# Reading a minibinder's interface with a ubiquitin-like domain

The surface our binder covers combines a stretch of helix with neighboring loops, where acidic side chains lie among a few hydrophobic ones. It belongs to a ubiquitin-like domain-containing protein from Bilateria, and the binder is a three-helix miniprotein of 92 residues.

Target sequence: MVVRSTTMQIFVTGQTLHTLDVSNQDTVLDVKTRIAQLEGLLDCDLVLSCAGISLEDECILSESGVQDKCTLNVTSRLLGGKVHGSLARAGKVRGQTPKVSAT

Starting binder: SRAALRQSLDRLAIVMSKLANHYVRFFSPEQQAEIRREFAEVERRAMRDLEREYEANPGESAMAVQKRVAKRGRLEMKAIVARKAEEFRRAQ

Here is the predicted structure of the unmutated complex.
């Protein structure tokens, strides 16, 4: 049986709500990469979830329960206890000078 | 079927390539080349595993086998990255 690629629309809630046109054959990593680009979080480890279940990078969207018009959530996984890694990593935190303690 | 297997092999190759490119992105070009040599073994093994496991499990779809093999490959790549990162850190 040949698996046919189809286009679908999904909604991703991160810092804002994103509407993406994706292929049902795209991977979770593909979506995470697009969100990272849109939110300026390219150096962050993002976690994409659907209905409270974390999705793994290698998984194909159609095999992960993601369907047309689904809403996904994005969270940033903090490494080493950092509070807002993306803000600290970018060096452009509000105020431009605050030190971020990472302990 | 052979058509379903061939389609899944093509998909797996694409998925593994995307994972590899993502996981090396913060390393220097020399370090990436070293890591990619180990990733090449993971990718080759994943392709063999997909074919072997699909043929050995007639009740399982090619997509299901692909998903299992891709997860195994991802975990192997992450383990390689963790080990290589520590090796590179100590060599500094």
């Amino acid at each position: 049986m040949v698996v046919r690629s189809t286009t679908m629309q999904i909604f991703v809630t991160g810092q804002t709500l994103h509407t993406l046109d994706v292929s049902n054959q795209d991977t979770v990593l593909d979506v995470k990469t697009r969100i990272a680009q849109l939110e300026g979080l390219l150096d962050c480890d993002l976690v994409l979830s659907c209905a409270g279940i974390s999705l793994e990078d290698e998984c194909i969207l159609s095999e992960s329960g993601v369907q047309d018009k689904c809403t996904l959530n994005v969270t940033s996984r903090l490494l080493g206890g950092k509070v807002h890694g993306s803000l600290a990593r970018a060096g452009k935190v509000r105020g431009q000078t605050p030190k971020v303690s990472a302990t | 079927s052979r058509a379903a297997l061939r389609q899944s092999l093509d998909r797996l190759a694409i998925v593994m390539s995307k994972l590899a490119n993502h996981y090396v992105r913060f390393f220097s070009p020399e370090q990436q080349a070293e890591i990619r040599r180990e990733f090449a073994e993971v990718e080759r093994r994943a392709m063999r595993d997909l074919e072997r496991e699909y043929e050995a499990n007639p009740g399982e779809s090619a997509m299901a086998v692909q998903k299992r093999v891709a997860k195994r490959g991802r975990l192997e790549m992450k383990a390689i990255v963790a080990r290589k990162a520590e090796e590179f850190r100590r060599a500094q």

All structures and binding changes here are predicted by computation, not measured. Each step mutates the current lead, the best design so far, and is compared with it. Residues belong to the binder unless marked as the target's.

## Step 1: Q7->E, V15->I, K18->R, Q66->R

Q: In helix 1, Q7 touches target V2 and hydrogen-bonds to target V3's backbone, V15 rests on target E58, and K18 pairs with target D30. Q66, in helix 3, has no lasting partner. What do these mutations do?

A: They are computed to be favorable, and all four enter the current lead. The binder shifts: E7 nearly lets go, I15 also reaches target I60, R18 keeps the salt bridge, and R66 forms one with target E63. Added hydrophobic contact and charge pairing plausibly share the credit.

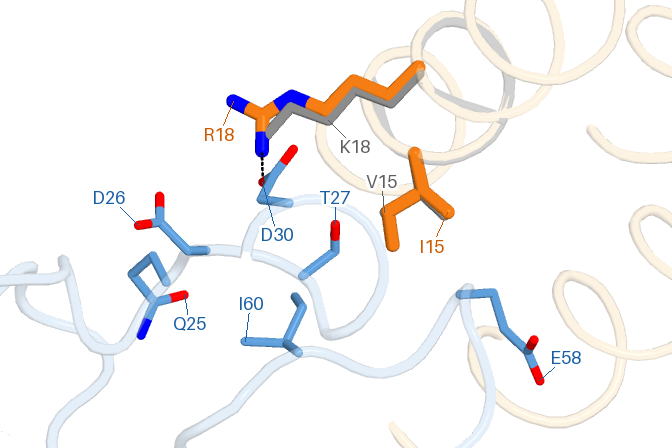
K18->R and V15->I near target D30, E58 and I60, with the old binder overlaid on the new pose (old side chains gray, new orange, target blue). In every panel, a dashed line is a polar contact in that particular model; the description keeps to bonds found in a majority of the models.

## Step 2: F27->Y, V81->A

Q: F27, in the loop after helix 1, lies against target P98, while V81 in helix 3 has no regular partner. How does this pair fare?

A: The pair is computed to be unfavorable. Neither new residue holds the target, and L19 and Y23 lose target D57 as the binder moves. The added hydroxyl may suit a nonpolar contact poorly.

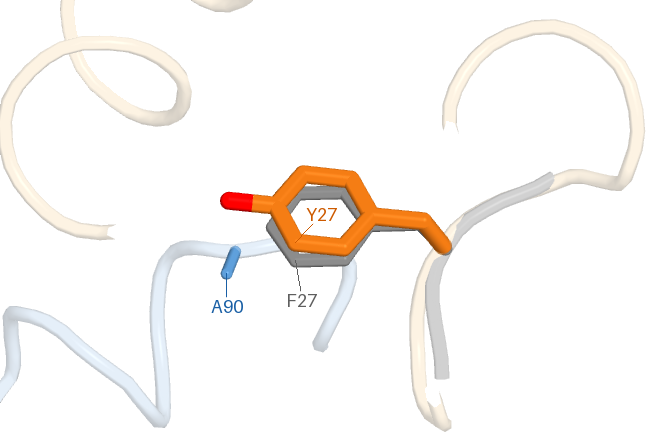
F27->Y near target A90, with the old binder overlaid on the new pose.

## Step 3: Y23->P, R25->Y, R66->K, R89->L

Q: Y23 hydrogen-bonds to target D57, and R25 to target L42's backbone. R66 pairs with target E63, and R89 grazes target T97 and P98. What follows from replacing them?

A: The result is computed to be strongly unfavorable, with no reliable placement of the binder. Proline, lacking a backbone NH, may disrupt helix 1.

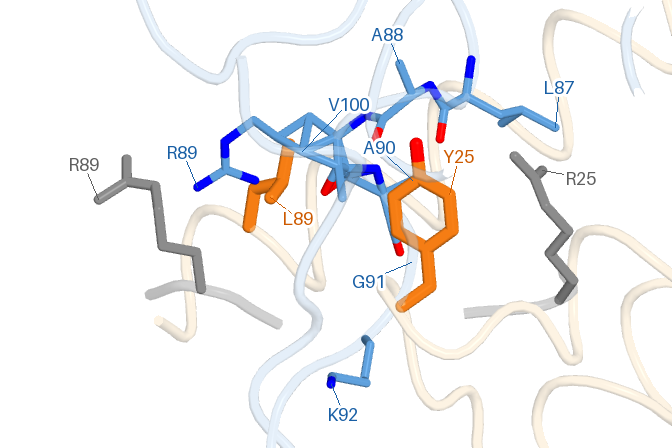
R25->Y and R89->L overlaid on the earlier pose, near target L87 to K92 and V100.

## Step 4: I15->Y, F27->S

Q: I15 sits against target E58 and I60, and F27 against target P98. What if one grows and the other shrinks?

A: Together they are computed to be very unfavorable, leaving the docking uncertain. Tyrosine may crowd the target's loop, while serine gives up an aromatic surface.

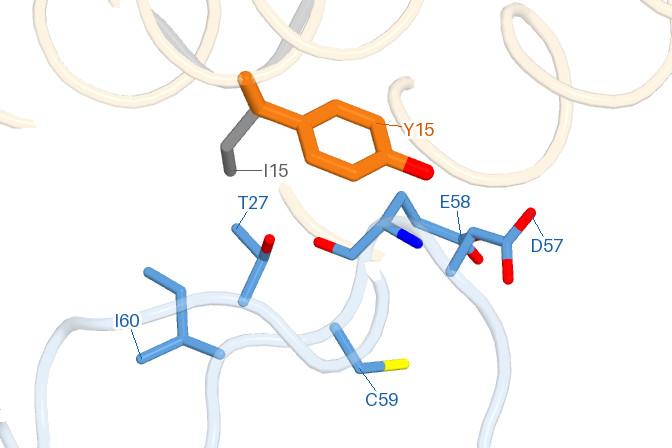
I15->Y overlaid on the earlier pose, near target D57, E58 and I60.

## Step 5: H22->S, A70->N, Q92->T

Q: H22 touches target L29, A70 touches target E58, and the terminal Q92 brushes target T97. How do these polar replacements do?

A: They are computed to be unfavorable. In a shifted pose, S22 and N70 keep the same partners and T92 loses only a faint one, so the contacts leave the decline unexplained.

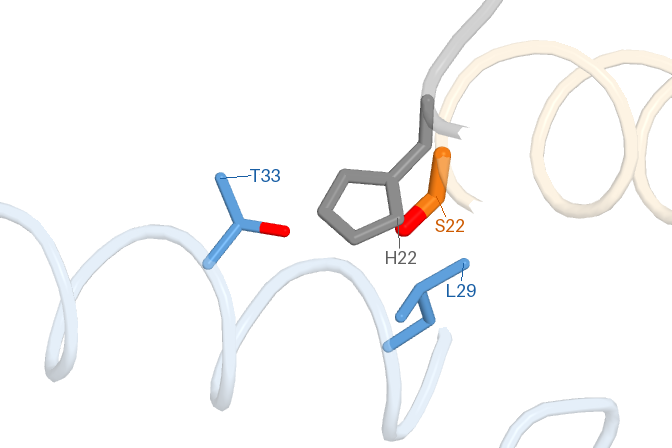
H22->S beside target L29 and T33.

## Step 6: E30->R, R74->E

Q: E30 in helix 2 makes no regular contact. R74 in helix 3 lies along target E56, D57 and E58, forming salt bridges with both glutamates. What does swapping the charges do?

A: The swap is computed to be highly unfavorable, and no dependable complex emerges. E74 would probably be repelled by that acidic loop.

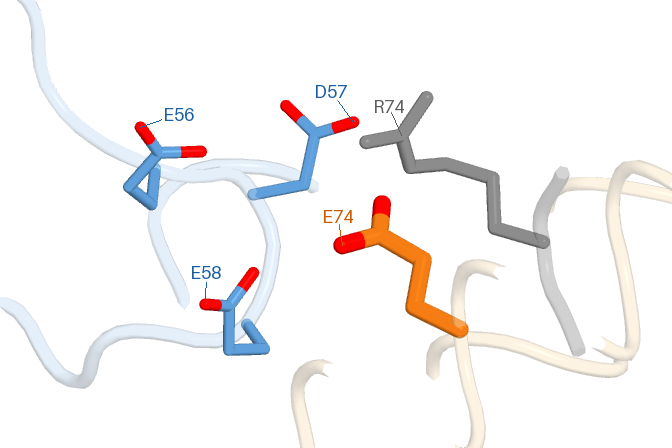
R74->E beside target E56, D57 and E58.

## Step 7: I15->T, M63->Y, K78->R, Q92->M

Q: I15 touches target E58 and I60, M63 touches target E63, K78 sits near the like-charged target R77, and Q92 skims target T97. What comes of changing all four?

A: This set is computed to be strongly unfavorable, without a trustworthy binding position. Polar threonine may cover target I60 poorly, though the cause is not isolated.

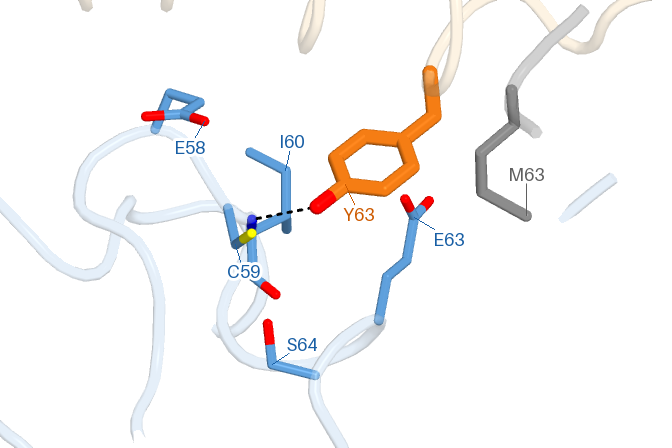
M63->Y near target I60, E63 and S64.

## Step 8: E30->L, K71->S, A82->I

Q: K71 in helix 3 forms a salt bridge with target E56, while E30 and A82 have no settled partners. Where does this combination land?

A: It is computed to be very unfavorable. I82 gains target L87, but S71 only grazes target E58, L30 stays unengaged, and L19 and Y23 slip off target D57. Losing a positive charge beside the acidic loop probably hurts.

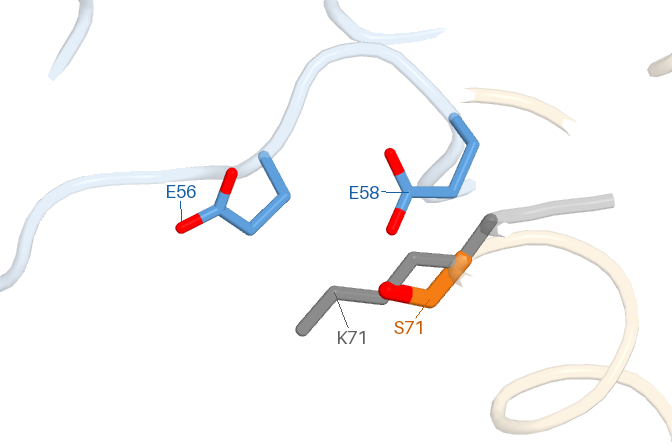
K71->S beside target E56 and E58.

## Step 9: Y23->D, F26->L

Q: Y23 hydrogen-bonds to target D57, and F26 in the loop rests on target L42. What happens without these rings?

A: The change is computed to be about neutral, so the current lead stays. Both positions disengage, but L19 finds target L29, and R74 trades its salt bridges for one with target D57. That rearrangement may offset the losses.

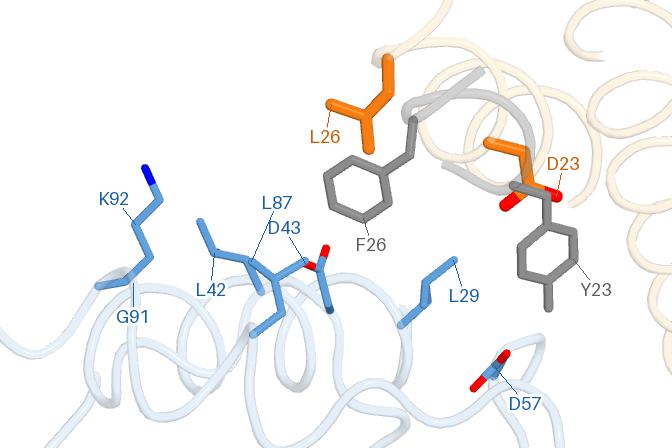
F26->L and Y23->D near target L29, L42 and D57.

## Step 10: R2->S, R11->L, K78->R

Q: R2 has no lasting contact, R11 in helix 1 hydrogen-bonds to target Q25 and pairs with target E63, and K78 lies near target R77. What is the effect here?

A: It is computed to be roughly neutral, and nothing is carried forward. S2 and R78 are unengaged, while L11 meets target I60 and H22 reaches target T33. Packing may make up for the lost polar bonds.

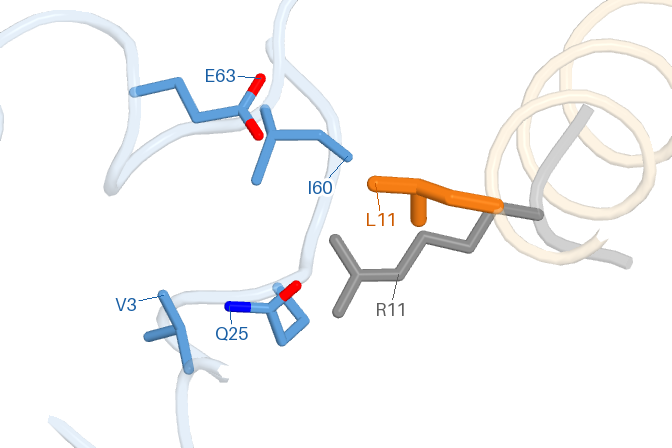
R11->L near target Q25, I60 and E63.

## Step 11: R66->W, A82->L

Q: R66 pairs with target E63, and A82 has no regular partner. How are larger hydrophobic residues received?

A: They are computed to be highly unfavorable, and the binder cannot be placed with confidence. Tryptophan cannot form the salt bridge, and either residue's bulk may interfere.

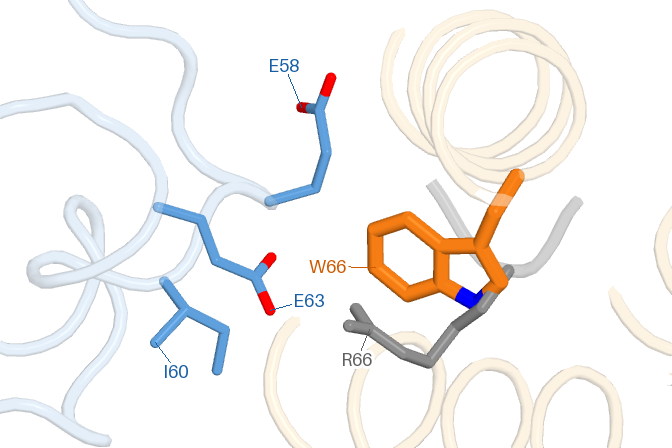
R66->W near target E58, I60 and E63.

## Step 12: R18->Q, V24->L, K78->R

Q: R18 pairs with target D30, V24 makes no consistent contact, and K78 neighbors target R77. What do these substitutions bring?

A: The trio is computed to be strongly unfavorable, with no credible docking. Since K78->R was tolerated in step 10, the lost charge at 18 is a likelier cause, though V24->L may contribute.

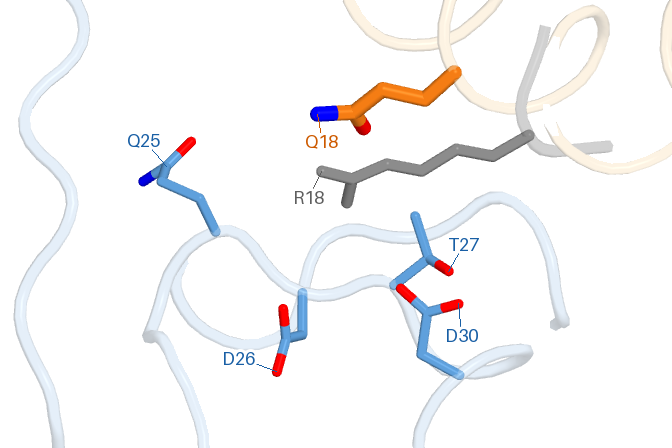
R18->Q near target D26, T27 and D30.

## Step 13: R11->K, K78->E

Q: R11 bonds to target Q25 and E63, and K78 remains near target R77. What if one charge is kept and the other reversed?

A: The pair is computed to be favorable and joins the current lead. K11 keeps the salt bridge and adds target I60. E78 touches target V83, though it approaches the like-charged target D57. As the binder shifts, F26 moves from target L42 to V93, and L19 and Y23 release target D57. K11's double role may help, as may relieving repulsion from target R77.

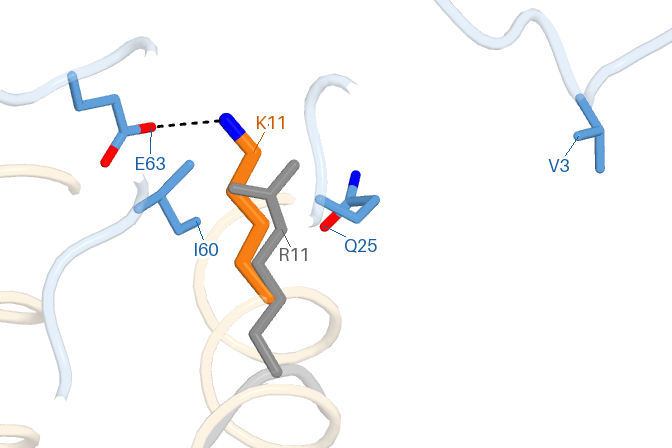
R11->K near target Q25, I60 and E63.

## Step 14: I14->F, H22->N, M63->E

Q: I14 in helix 1 just brushes target Q25, H22 lies on target L29, and M63 touches target E63. How does this set compare?

A: It is computed to be favorable, and all three pass into the current lead. F14 covers target I60, and N22 keeps target L29 while hydrogen-bonding to target D30 and T33. In the adjusted pose, L19 and Y23 also reach target L29. These gains probably outweigh placing the binder's E63 near the target's E63.

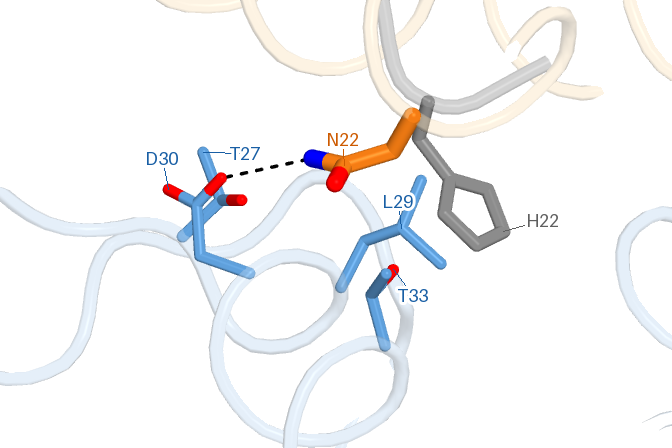
H22->N beside target L29, D30 and T33.

## Step 15: K11->E, R18->E, R25->V, F26->Y

Q: K11 pairs with target E63, R18 now pairs with target D26 and D30, and R25 touches target T33. F26 nestles among target T33, Q37, L42, L87 and A90. What do these changes yield?

A: The outcome is computed to be very unfavorable. E11 and E18 face target E63 and D30, likely turning attraction into repulsion. V25 only skims target R94, and Y26 retains just the two leucines.

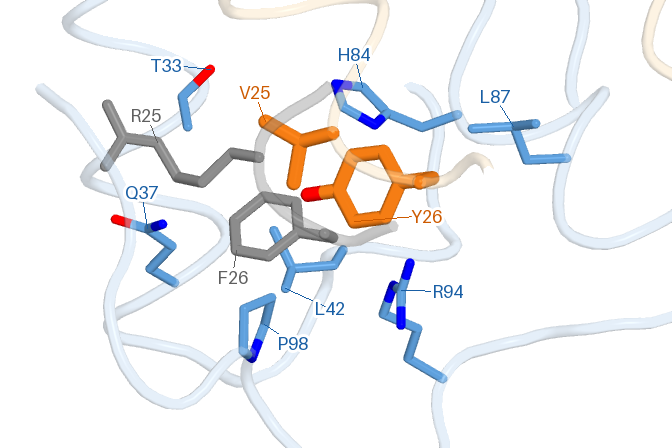
F26->Y and R25->V near target T33, L42, L87 and R94.

## Step 16: K11->V, R18->Q, S28->T

Q: K11 and R18 hold those same salt bridges, and S28 in the loop grazes target R94. What about uncharged replacements?

A: These are computed to be highly unfavorable. The binder docks differently, with V11 on target Q37, Q18 hydrogen-bonding to target K32 and D45, and T28 free. The lost salt bridges may have helped set its orientation.

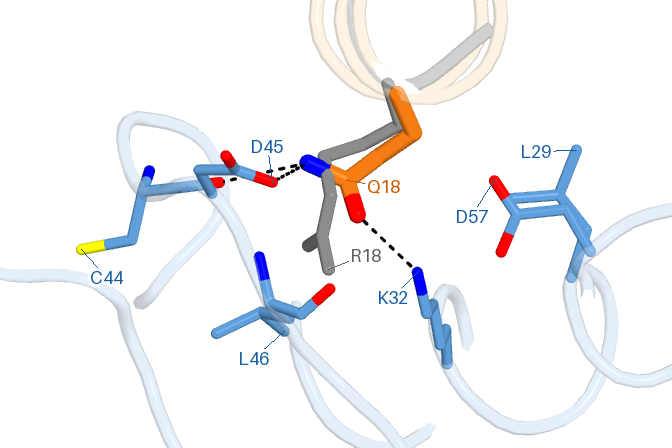
R18->Q near target L29, K32 and D45, with the old binder overlaid on the new pose.

## Step 17: E7->Q, F14->Y, L19->F, A82->E

Q: E7 has no regular partner, F14 covers target I60, L19 touches target L29, D57 and E58, and A82 meets target R89. How does this variant do?

A: It is computed to be strongly unfavorable. Y14 leaves target I60 for a hydrogen bond to target Q25's backbone, F19 and Y23 lose target D57, and neither Q7 nor E82 engages. The larger side chains may disturb a close fit.

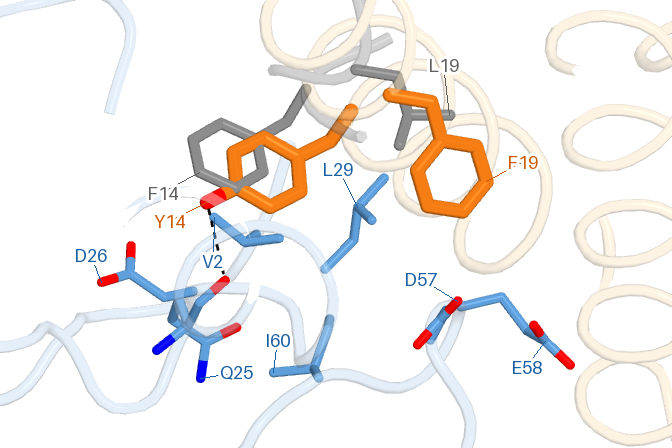
L19->F and F14->Y near target Q25, L29, E58 and I60.

## What this target wants

The best design comes from step 14 and carries the mutations of steps 1, 13 and 14. Its interface is confidently modelled, and its predicted binding is far better than the start's.

Final binder: SRAALRESLDKLAFIMSRLANNYVRFFSPEQQAEIRREFAEVERRAMRDLEREYEANPGESAEAVRKRVAKRGRLEMEAIVARKAEEFRRAQ

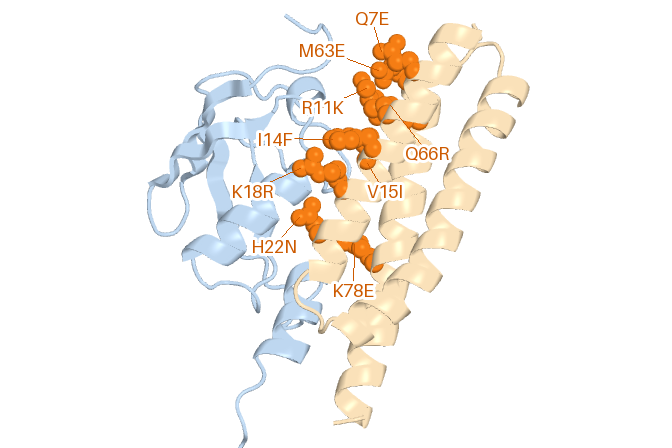
The final complex, with the target pale blue, the binder pale orange and side chains that differ from the start as orange spheres.

The predictions favor positive side chains facing the target's acids: R18 at target D26 and D30, K71 and R74 at the target's E56 to E58 loop, and K11 and R66 at target E63. They also favor hydrophobic cover, with F14 and I15 on target I60, L19 on target L29, F26 among target L42, L87 and A90, and F27 on target A90 and V93. Between these patches, the amide of N22 suits target D30 and T33.

The predictions disfavor sets that remove or reverse the charge at 18, 71 or 74, put proline in helix 1, enlarge position 82, or introduce tyrosine at 14, 15, 26 or 27. Positions 11, 23 and 26 tolerate some change in an earlier lead. Because every step combines mutations, each single-position preference remains an inference.